Designing a nanobody against a DUF960 domain-containing protein

This site on a DUF960 domain-containing protein from Oscillospiraceae mixes nonpolar side chains with charged groups and exposed backbone. A binder has to cover the nonpolar surface without stripping water from polar groups that it cannot partner. Nothing here has been assayed: the structures and all effects on binding are computed predictions.

Target sequence: MAYTFSGSKYITSGVAENFPIELQVALFSAVEQMREKVSGQLDYLQVFEIVTRVKGQKKFLHIYHMQECPEAKLEYFIPTDVEVNDKAYMIDDVDHITLLLAEEY

Starting nanobody, numbered sequentially along the chain: EVQLVESGGGLVQPGGSLTLSCAASGSIITLIQRAWYRQAPGKKRELVAGIEKGWFTIYADSVKGRFTISRDNAKNSVYLQMNSLRAEDTAVYYCAVATSQMTFNMHWGQGTLVTVSS

The predicted pose of the binder on its target:
């Protein structure tokens, strides 16, 4: 049975407190890029590692996006003026999607 | 300069409802992101609900099924309908908007207090 990631979008308190909203939007949108890469074969658990990088005088969030089954990896870069260094999961739980910090799992 | 005015806070009993409003005024404004945050005593400020480009919505799981964010682009306004209120919803609620590509230039309101108590 394929996981659709098509339900309502929710965040945990850790995400609500620590992630800027545009990062949250980017992570929810990233699932669509993974859907294309894996031909709809999304794993119920999407993994994100977020690292703040500096190149010149500009800051970027470097996002590593992974799923296990089938194994697939993507990377994204988002300009930013905040620092985020964290690991997050996005879980499809049937009628909704939850974005949470790895430490909240 | 963008100014935000929140309204609609107050004292309400558990199970009650409130509608928060936030109107943006000032110079020419194109609102890219609109959000409600809240901060309870002794806690970090947290995103409660966000609306991006008028159709993409995100909610804290703690308000699932109870709160609804909406907007009125003609009035440069954002709303939060709060139903089935609980004591743990007691907080100062802040309106925040972004007028640029990066949310890190958020404009914040002064906050409106919501108290849920018997």
């Amino acid at each position: 049975m394929a996981y659709t990631f098509s339900g309502s979008k929710y965040i945990t308190s850790g995400v609500a407190e620590n992630f800027p909203i545009e990062l949250q939007v980017a992570l929810f949108s990233a699932v669509e890029q993974m859907r294309e890469k894996v031909s709809g074969q999304l794993d119920y658990l999407q993994v994100f590692e977020i690292v703040t990088r500096v190149k010149g005088q500009k800051k970027f969030l470097h996002i590593y996006h992974m799923q296990e089954c089938p194994e697939a990896k993507l990377e994204y870069f988002i300009p930013t003026d905040v620092e985020v260094n964290d690991k997050a999961y996005m879980i499809d739980d049937v009628d909704h999607i939850t974005l949470l910090l790895a430490e909240e799992y | 300069e963008v100014q935000l005015v929140e309204s609609g806070g107050g004292l309400v009993q558990p199970g009650g409802s409130l509608t928060l409003s936030c109107a943006a005024s000032g110079s020419i404004i194109t609102l890219i992101q609109r959000a409600w945050y809240r901060q309870a005593p002794g806690k970090k400020r947290e995103l409660v609900a966000g609306i991006e480009k008028g159709w993409f919505t995100i909610y804290a799981d703690s308000v699932k099924g109870r709160f609804t964010i909406s907007r009125d682009n003609a009035k440069n306004s954002v709303y939060l309908q709060m139903n089935s209120l609980r004591a743990e919803d007691t907080a100062v609620y802040y309106c925040a908007v972004a007028t640029s590509q990066m949310t890190f230039n958020m404009h914040w309101g002064q906050g409106t207090l919501v108290t849920v108590s018997s």

At the start, binder Tyr59 pairs its backbone with target strand residues Lys9 and Ile11. Binder Leu47, Phe56 and Ile58 cover the nearby nonpolar surface, while Met102 and Phe104 in CDR3 lie around target Pro79 and Thr80.

Trial 1 is mutant G50L/F56R/Y59F, and its predicted binding is greatly diminished. It cannot be placed reliably on the target. Binder Phe56 normally rests against target Lys9, Val25 and Phe28, so arginine there may repel the lysine, while leucine in place of the tiny Gly50 may crowd target Ile21.

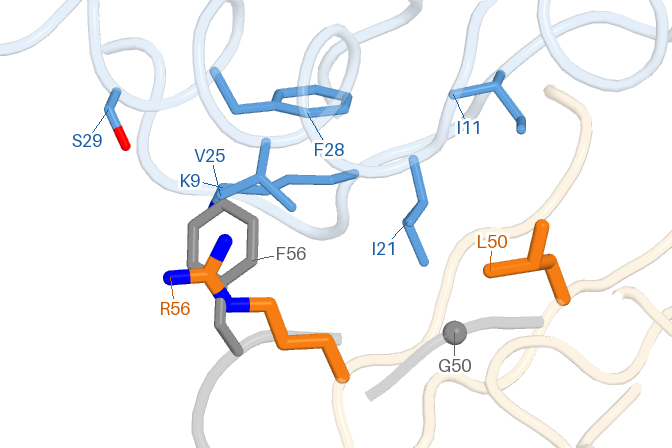
F56R and G50L near target Lys9, Ile21 and Phe28, with old side chains gray, new ones orange and target residues blue. Dashes in these pictures mark polar contacts in a single prediction; some don't hold up in repeat predictions, and the text doesn't count them.

In trial 2, predicted binding after Q33I/F56D/M106H is much improved. Binder Ile33 packs against target Ile21 and Glu22, which glutamine only grazes. Asp56 trades the aromatic contacts for a salt bridge to target Lys9, and His106 hydrogen-bonds to target Glu22, where methionine has no lasting contact. Any of these could contribute, and all three are carried forward in the best design so far.

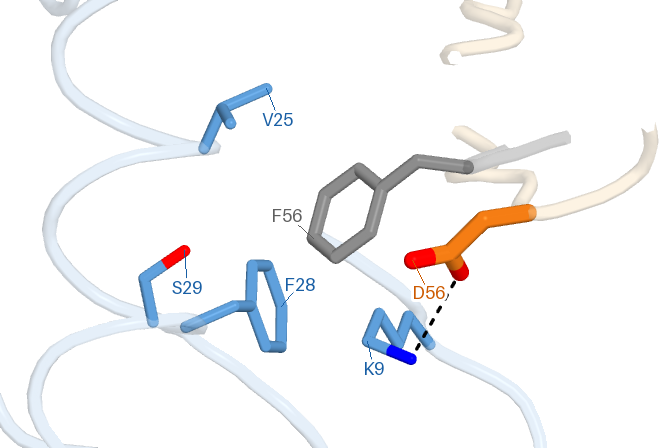
F56D beside target Lys9, Val25 and Phe28.

Trial 3 carries S100L/T103D/H106A, which is predicted to fall far short of the best design so far. No dependable pose emerges. Alanine cannot make the hydrogen bond from binder His106 to target Glu22, and Asp103 may be repelled by target Asp81.

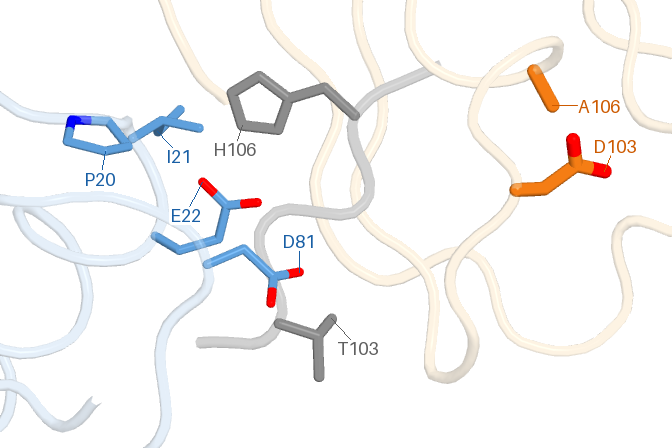
T103D and H106A overlaid on the earlier pose, near target Glu22 and Asp81.

With Y59K/N105H/H106R in trial 4, modelled binding gets worse. Binder Lys59 keeps the backbone pairing, and Arg106 forms a salt bridge with target Glu22, but binder Met102 loses target Glu22, Leu23 and Ile78. The new charge pair apparently does not offset the other changes.

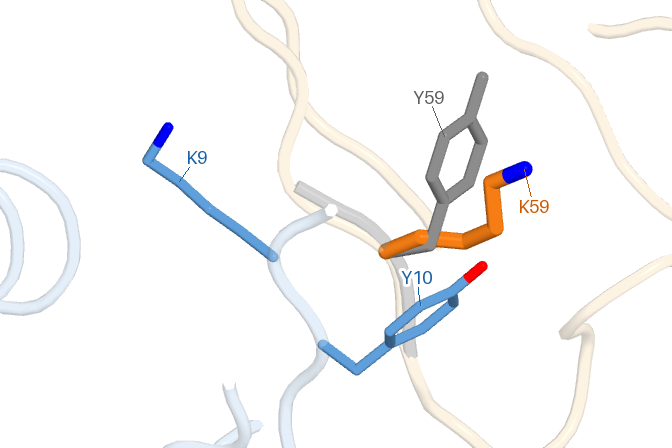
Y59K beside target Lys9 and Tyr10.

For the T57Y/I58L/T103I variant of trial 5, predicted affinity declines sharply. Binder Leu58 keeps the partners of isoleucine, and Ile103 gains broad packing and a backbone hydrogen bond to target Pro79. Binder Asp61 loses its packing against target Ile11, as do Ala98 and Met102 against target Glu22, but the contacts do not explain so large a drop.

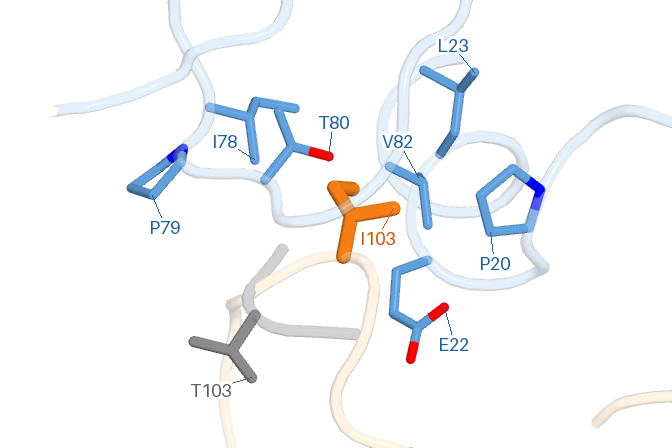
T103I among target Pro20, Leu23, Ile78 and Pro79.

In trial 6, D56A/T57E/T99G leaves computed affinity about unchanged, and the substitutions are not kept. Binder Ala56 gives up the salt bridge to target Lys9, suggesting that it is dispensable in this setting. Binder Phe104 takes over target Leu23 and Ile78 from Met102, which may compensate.

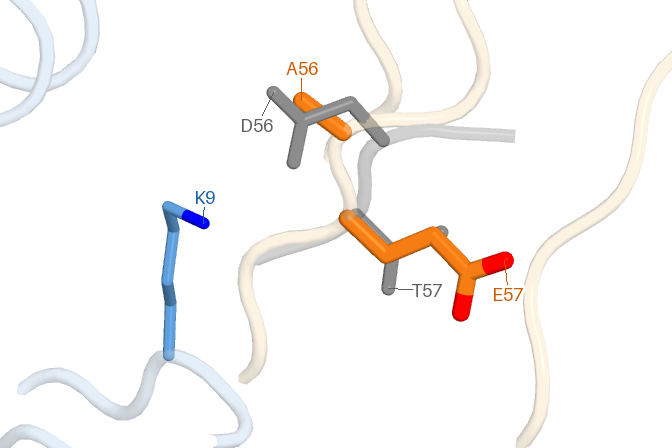
D56A and T57E beside target Lys9.

Trial 7 is mutant D56S/Y59Q/F104R, with greatly diminished predicted binding. Binder Ser56 loses the salt bridge, and Gln59 no longer pairs with the target strand. Arg104 exchanges packing against target Pro20 and Val82 for a hydrogen bond to the backbone of target Asn18. Both ends of the interface seem to loosen.

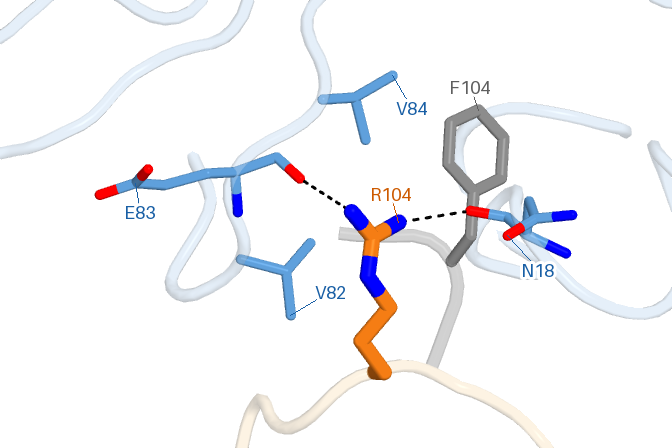
F104R near target Asn18 and Val82, with the old binder overlaid on the new pose.

In trial 8, expected binding after I58S/M102V/F104G is much reduced, and the placement is uncertain. Each substitution shrinks a nonpolar side chain, probably uncovering target Ile11 and Phe28 beneath binder Ile58, Leu23 and Ile78 beneath Met102, and Pro20 and Val82 beneath Phe104.

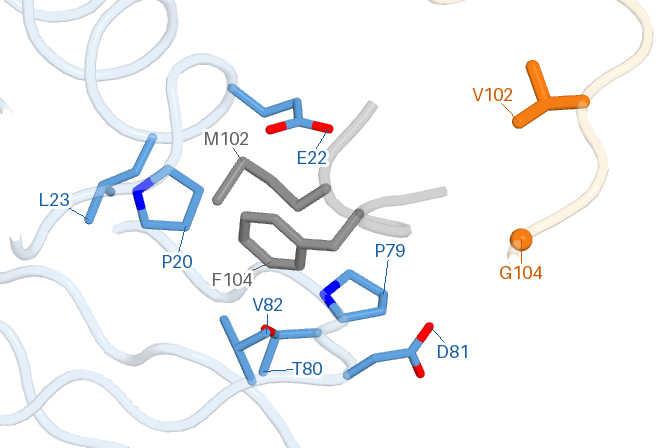
M102V and F104G overlaid on the earlier pose, near target Pro20, Leu23 and Val82.

Trial 9 carries I32Y/I58N/T99D, which is predicted to underperform the best design so far by a wide margin. Without a trustworthy complex, the cause is a guess: binder Asn58 would put an amide against nonpolar target Ile11 and Phe28, and Asp99 would bring a like charge near target Glu22.

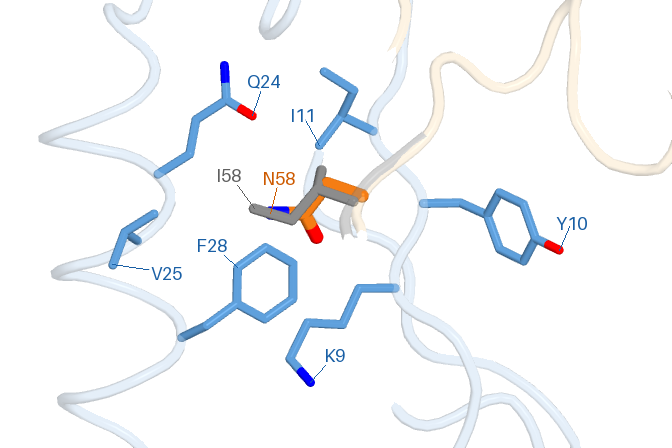
I58N overlaid on the earlier pose, near target Ile11 and Phe28.

With I33P/A98K/F104W in trial 10, modelled binding gets far worse. The nanobody sits differently, with its Lys98 in a salt bridge to target Asp81. Binder Pro33 loses target Ile21 and Glu22, and Trp104 keeps target Val82 but not Pro20. The ionic contact seems a poor exchange for that packing.

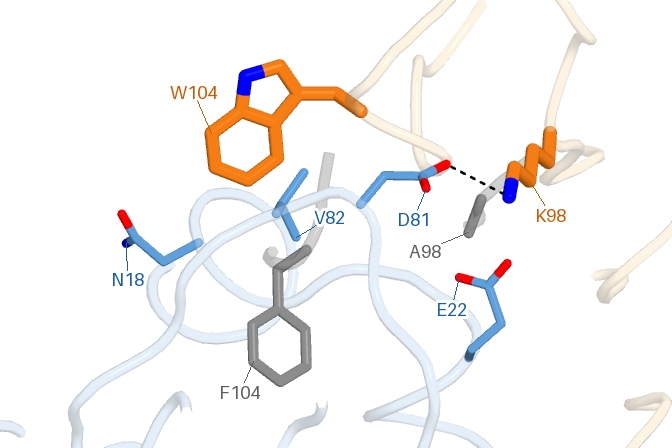
F104W and A98K near target Asp81 and Val82, with the old binder overlaid on the new pose.

For the I58L/M102G/T103D variant of trial 11, predicted affinity declines. Binder Gly102 loses the methionine's packing, although Phe104 moves onto target Leu23 and Ile78. As in trial 5, Leu58 keeps its partners while binder Asp61 stops packing against target Ile11, hinting that side-chain shape at position 58 matters.

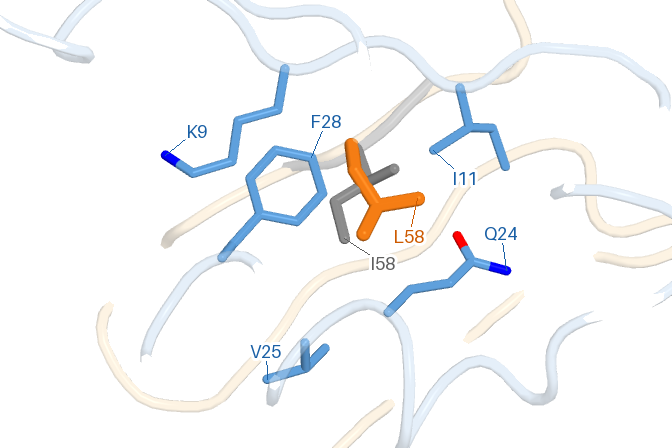
I58L against target Lys9, Ile11 and Phe28.

In trial 12, I33Y/Y59V/H106K lowers computed affinity steeply and leaves no well-defined pose. Tyrosine may be too bulky where binder Ile33 meets target Ile21 and Glu22, and flexible lysine may not reproduce the hydrogen bond of binder His106.

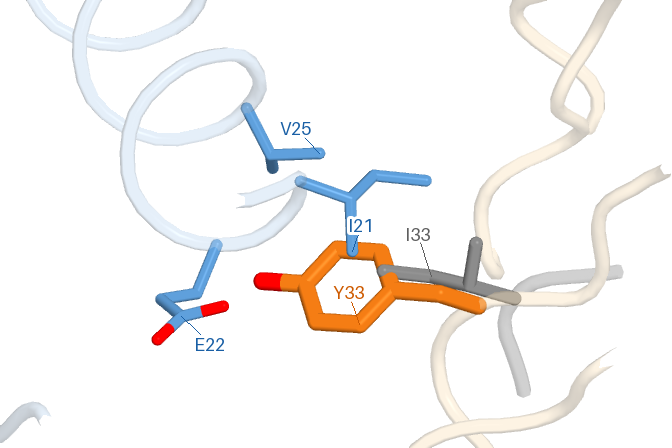
I33Y beside target Ile21, Glu22 and Val25.

Trial 13 is mutant M102S/T103D/N105Q, and predicted binding is diminished. Binder Asp103 finds a salt bridge with the target's Lys58, but Ser102 lacks the methionine's contacts with target Glu22, Leu23 and Ile78. The lost packing may outweigh the charge pair.

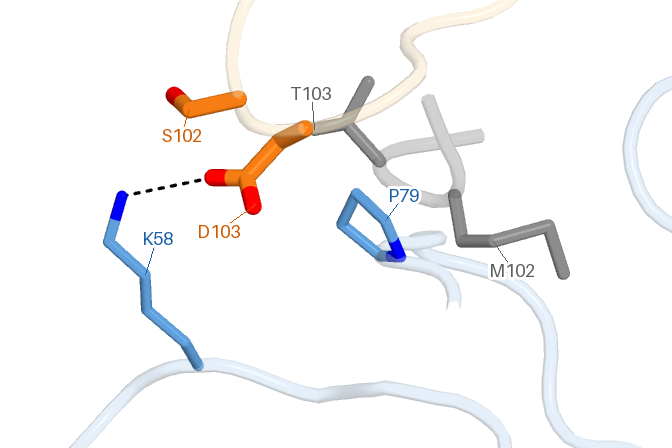
M102S and T103D near target Lys58 and Pro79, with the old binder overlaid on the new pose.

In trial 14, expected binding after A35L/Y59L/M102D is strongly reduced, with no reliable placement. Binder Asp102 would set a carboxylate beside target Glu22 and the nonpolar Leu23 and Ile78, while Leu35 might crowd target Ile21.

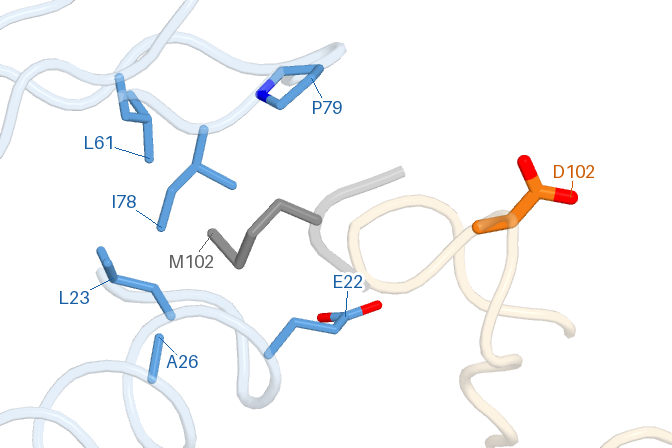
M102D overlaid on the earlier pose, near target Glu22, Leu23 and Ile78.

Trial 15 carries I33L/I58E/Q101K, which is predicted to bind far less well than the best design so far. Its contacts cannot be read with confidence. Burying binder Glu58 against target Ile11 and Phe28 is a plausible cost, though the other substitutions may share the blame.

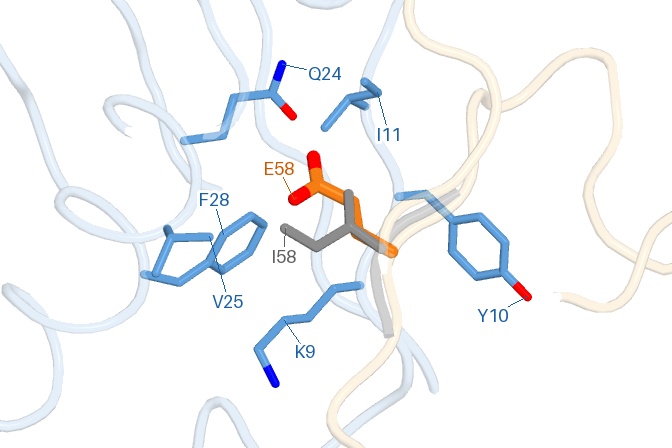
I58E overlaid on the earlier pose, near target Lys9, Ile11 and Phe28.

With R34A/E52T/F104T in trial 16, modelled binding gets better, and all three substitutions are kept. Binder Thr104 gives up target Val82 but retains Pro20, packs against Glu22 and Thr80, and hydrogen-bonds to Thr80 and, through its backbone, to Pro79. A small polar residue may let CDR3 approach this stretch more closely. Binder Thr52 settles against target Val25, which glutamate only brushes. Position 34 has no lasting contact before or after, so any effect there is probably indirect.

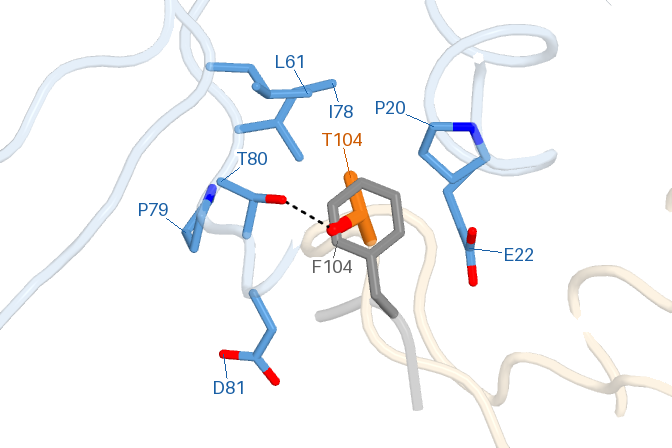
F104T among target Pro20, Glu22, Pro79 and Thr80.

The best design overall is that of trial 16, carrying Q33I/R34A/E52T/F56D/F104T/M106H. It is predicted to bind far better than the starting nanobody, and its interface is modelled with confidence.

Final sequence: EVQLVESGGGLVQPGGSLTLSCAASGSIITLIIAAWYRQAPGKKRELVAGITKGWDTIYADSVKGRFTISRDNAKNSVYLQMNSLRAEDTAVYYCAVATSQMTTNHHWGQGTLVTVSS

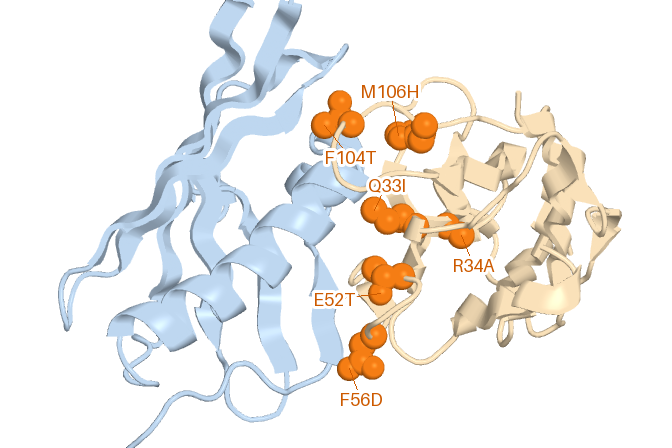
The final complex, with the target pale blue, the binder pale orange and side chains that differ from the start as orange spheres.

Because the substitutions come in groups, preferences at single positions are inferences. The predictions favor a binder that keeps Tyr59 and Asp61 paired with the backbone of the target strand, with nonpolar Leu47 and Ile58 covering target Ile11 and its neighbors. Along the target helix, they favor branched Ile33 and Thr52 against the Ile21 and Val25 surface, and His106 as a hydrogen-bond partner for Glu22. At binder position 104 they favor a small hydroxyl-bearing threonine facing target Pro79 and Thr80, supported by hydrogen bonds from binder Thr103 and Asn105. Binder position 56 appears to accept aspartate or alanine. Met102 seems worth keeping, since every variant replacing it fares worse, although it is not a main contact in the final complex.

The predictions disfavor variants with polar or charged residues at binder position 58, and even those with leucine there. They also disfavor variants that replace Ile33, Tyr59 or His106, or that put glycine, arginine or tryptophan at 104. An added salt bridge is no guarantee of better predicted binding, particularly when packing around target Glu22 is lost.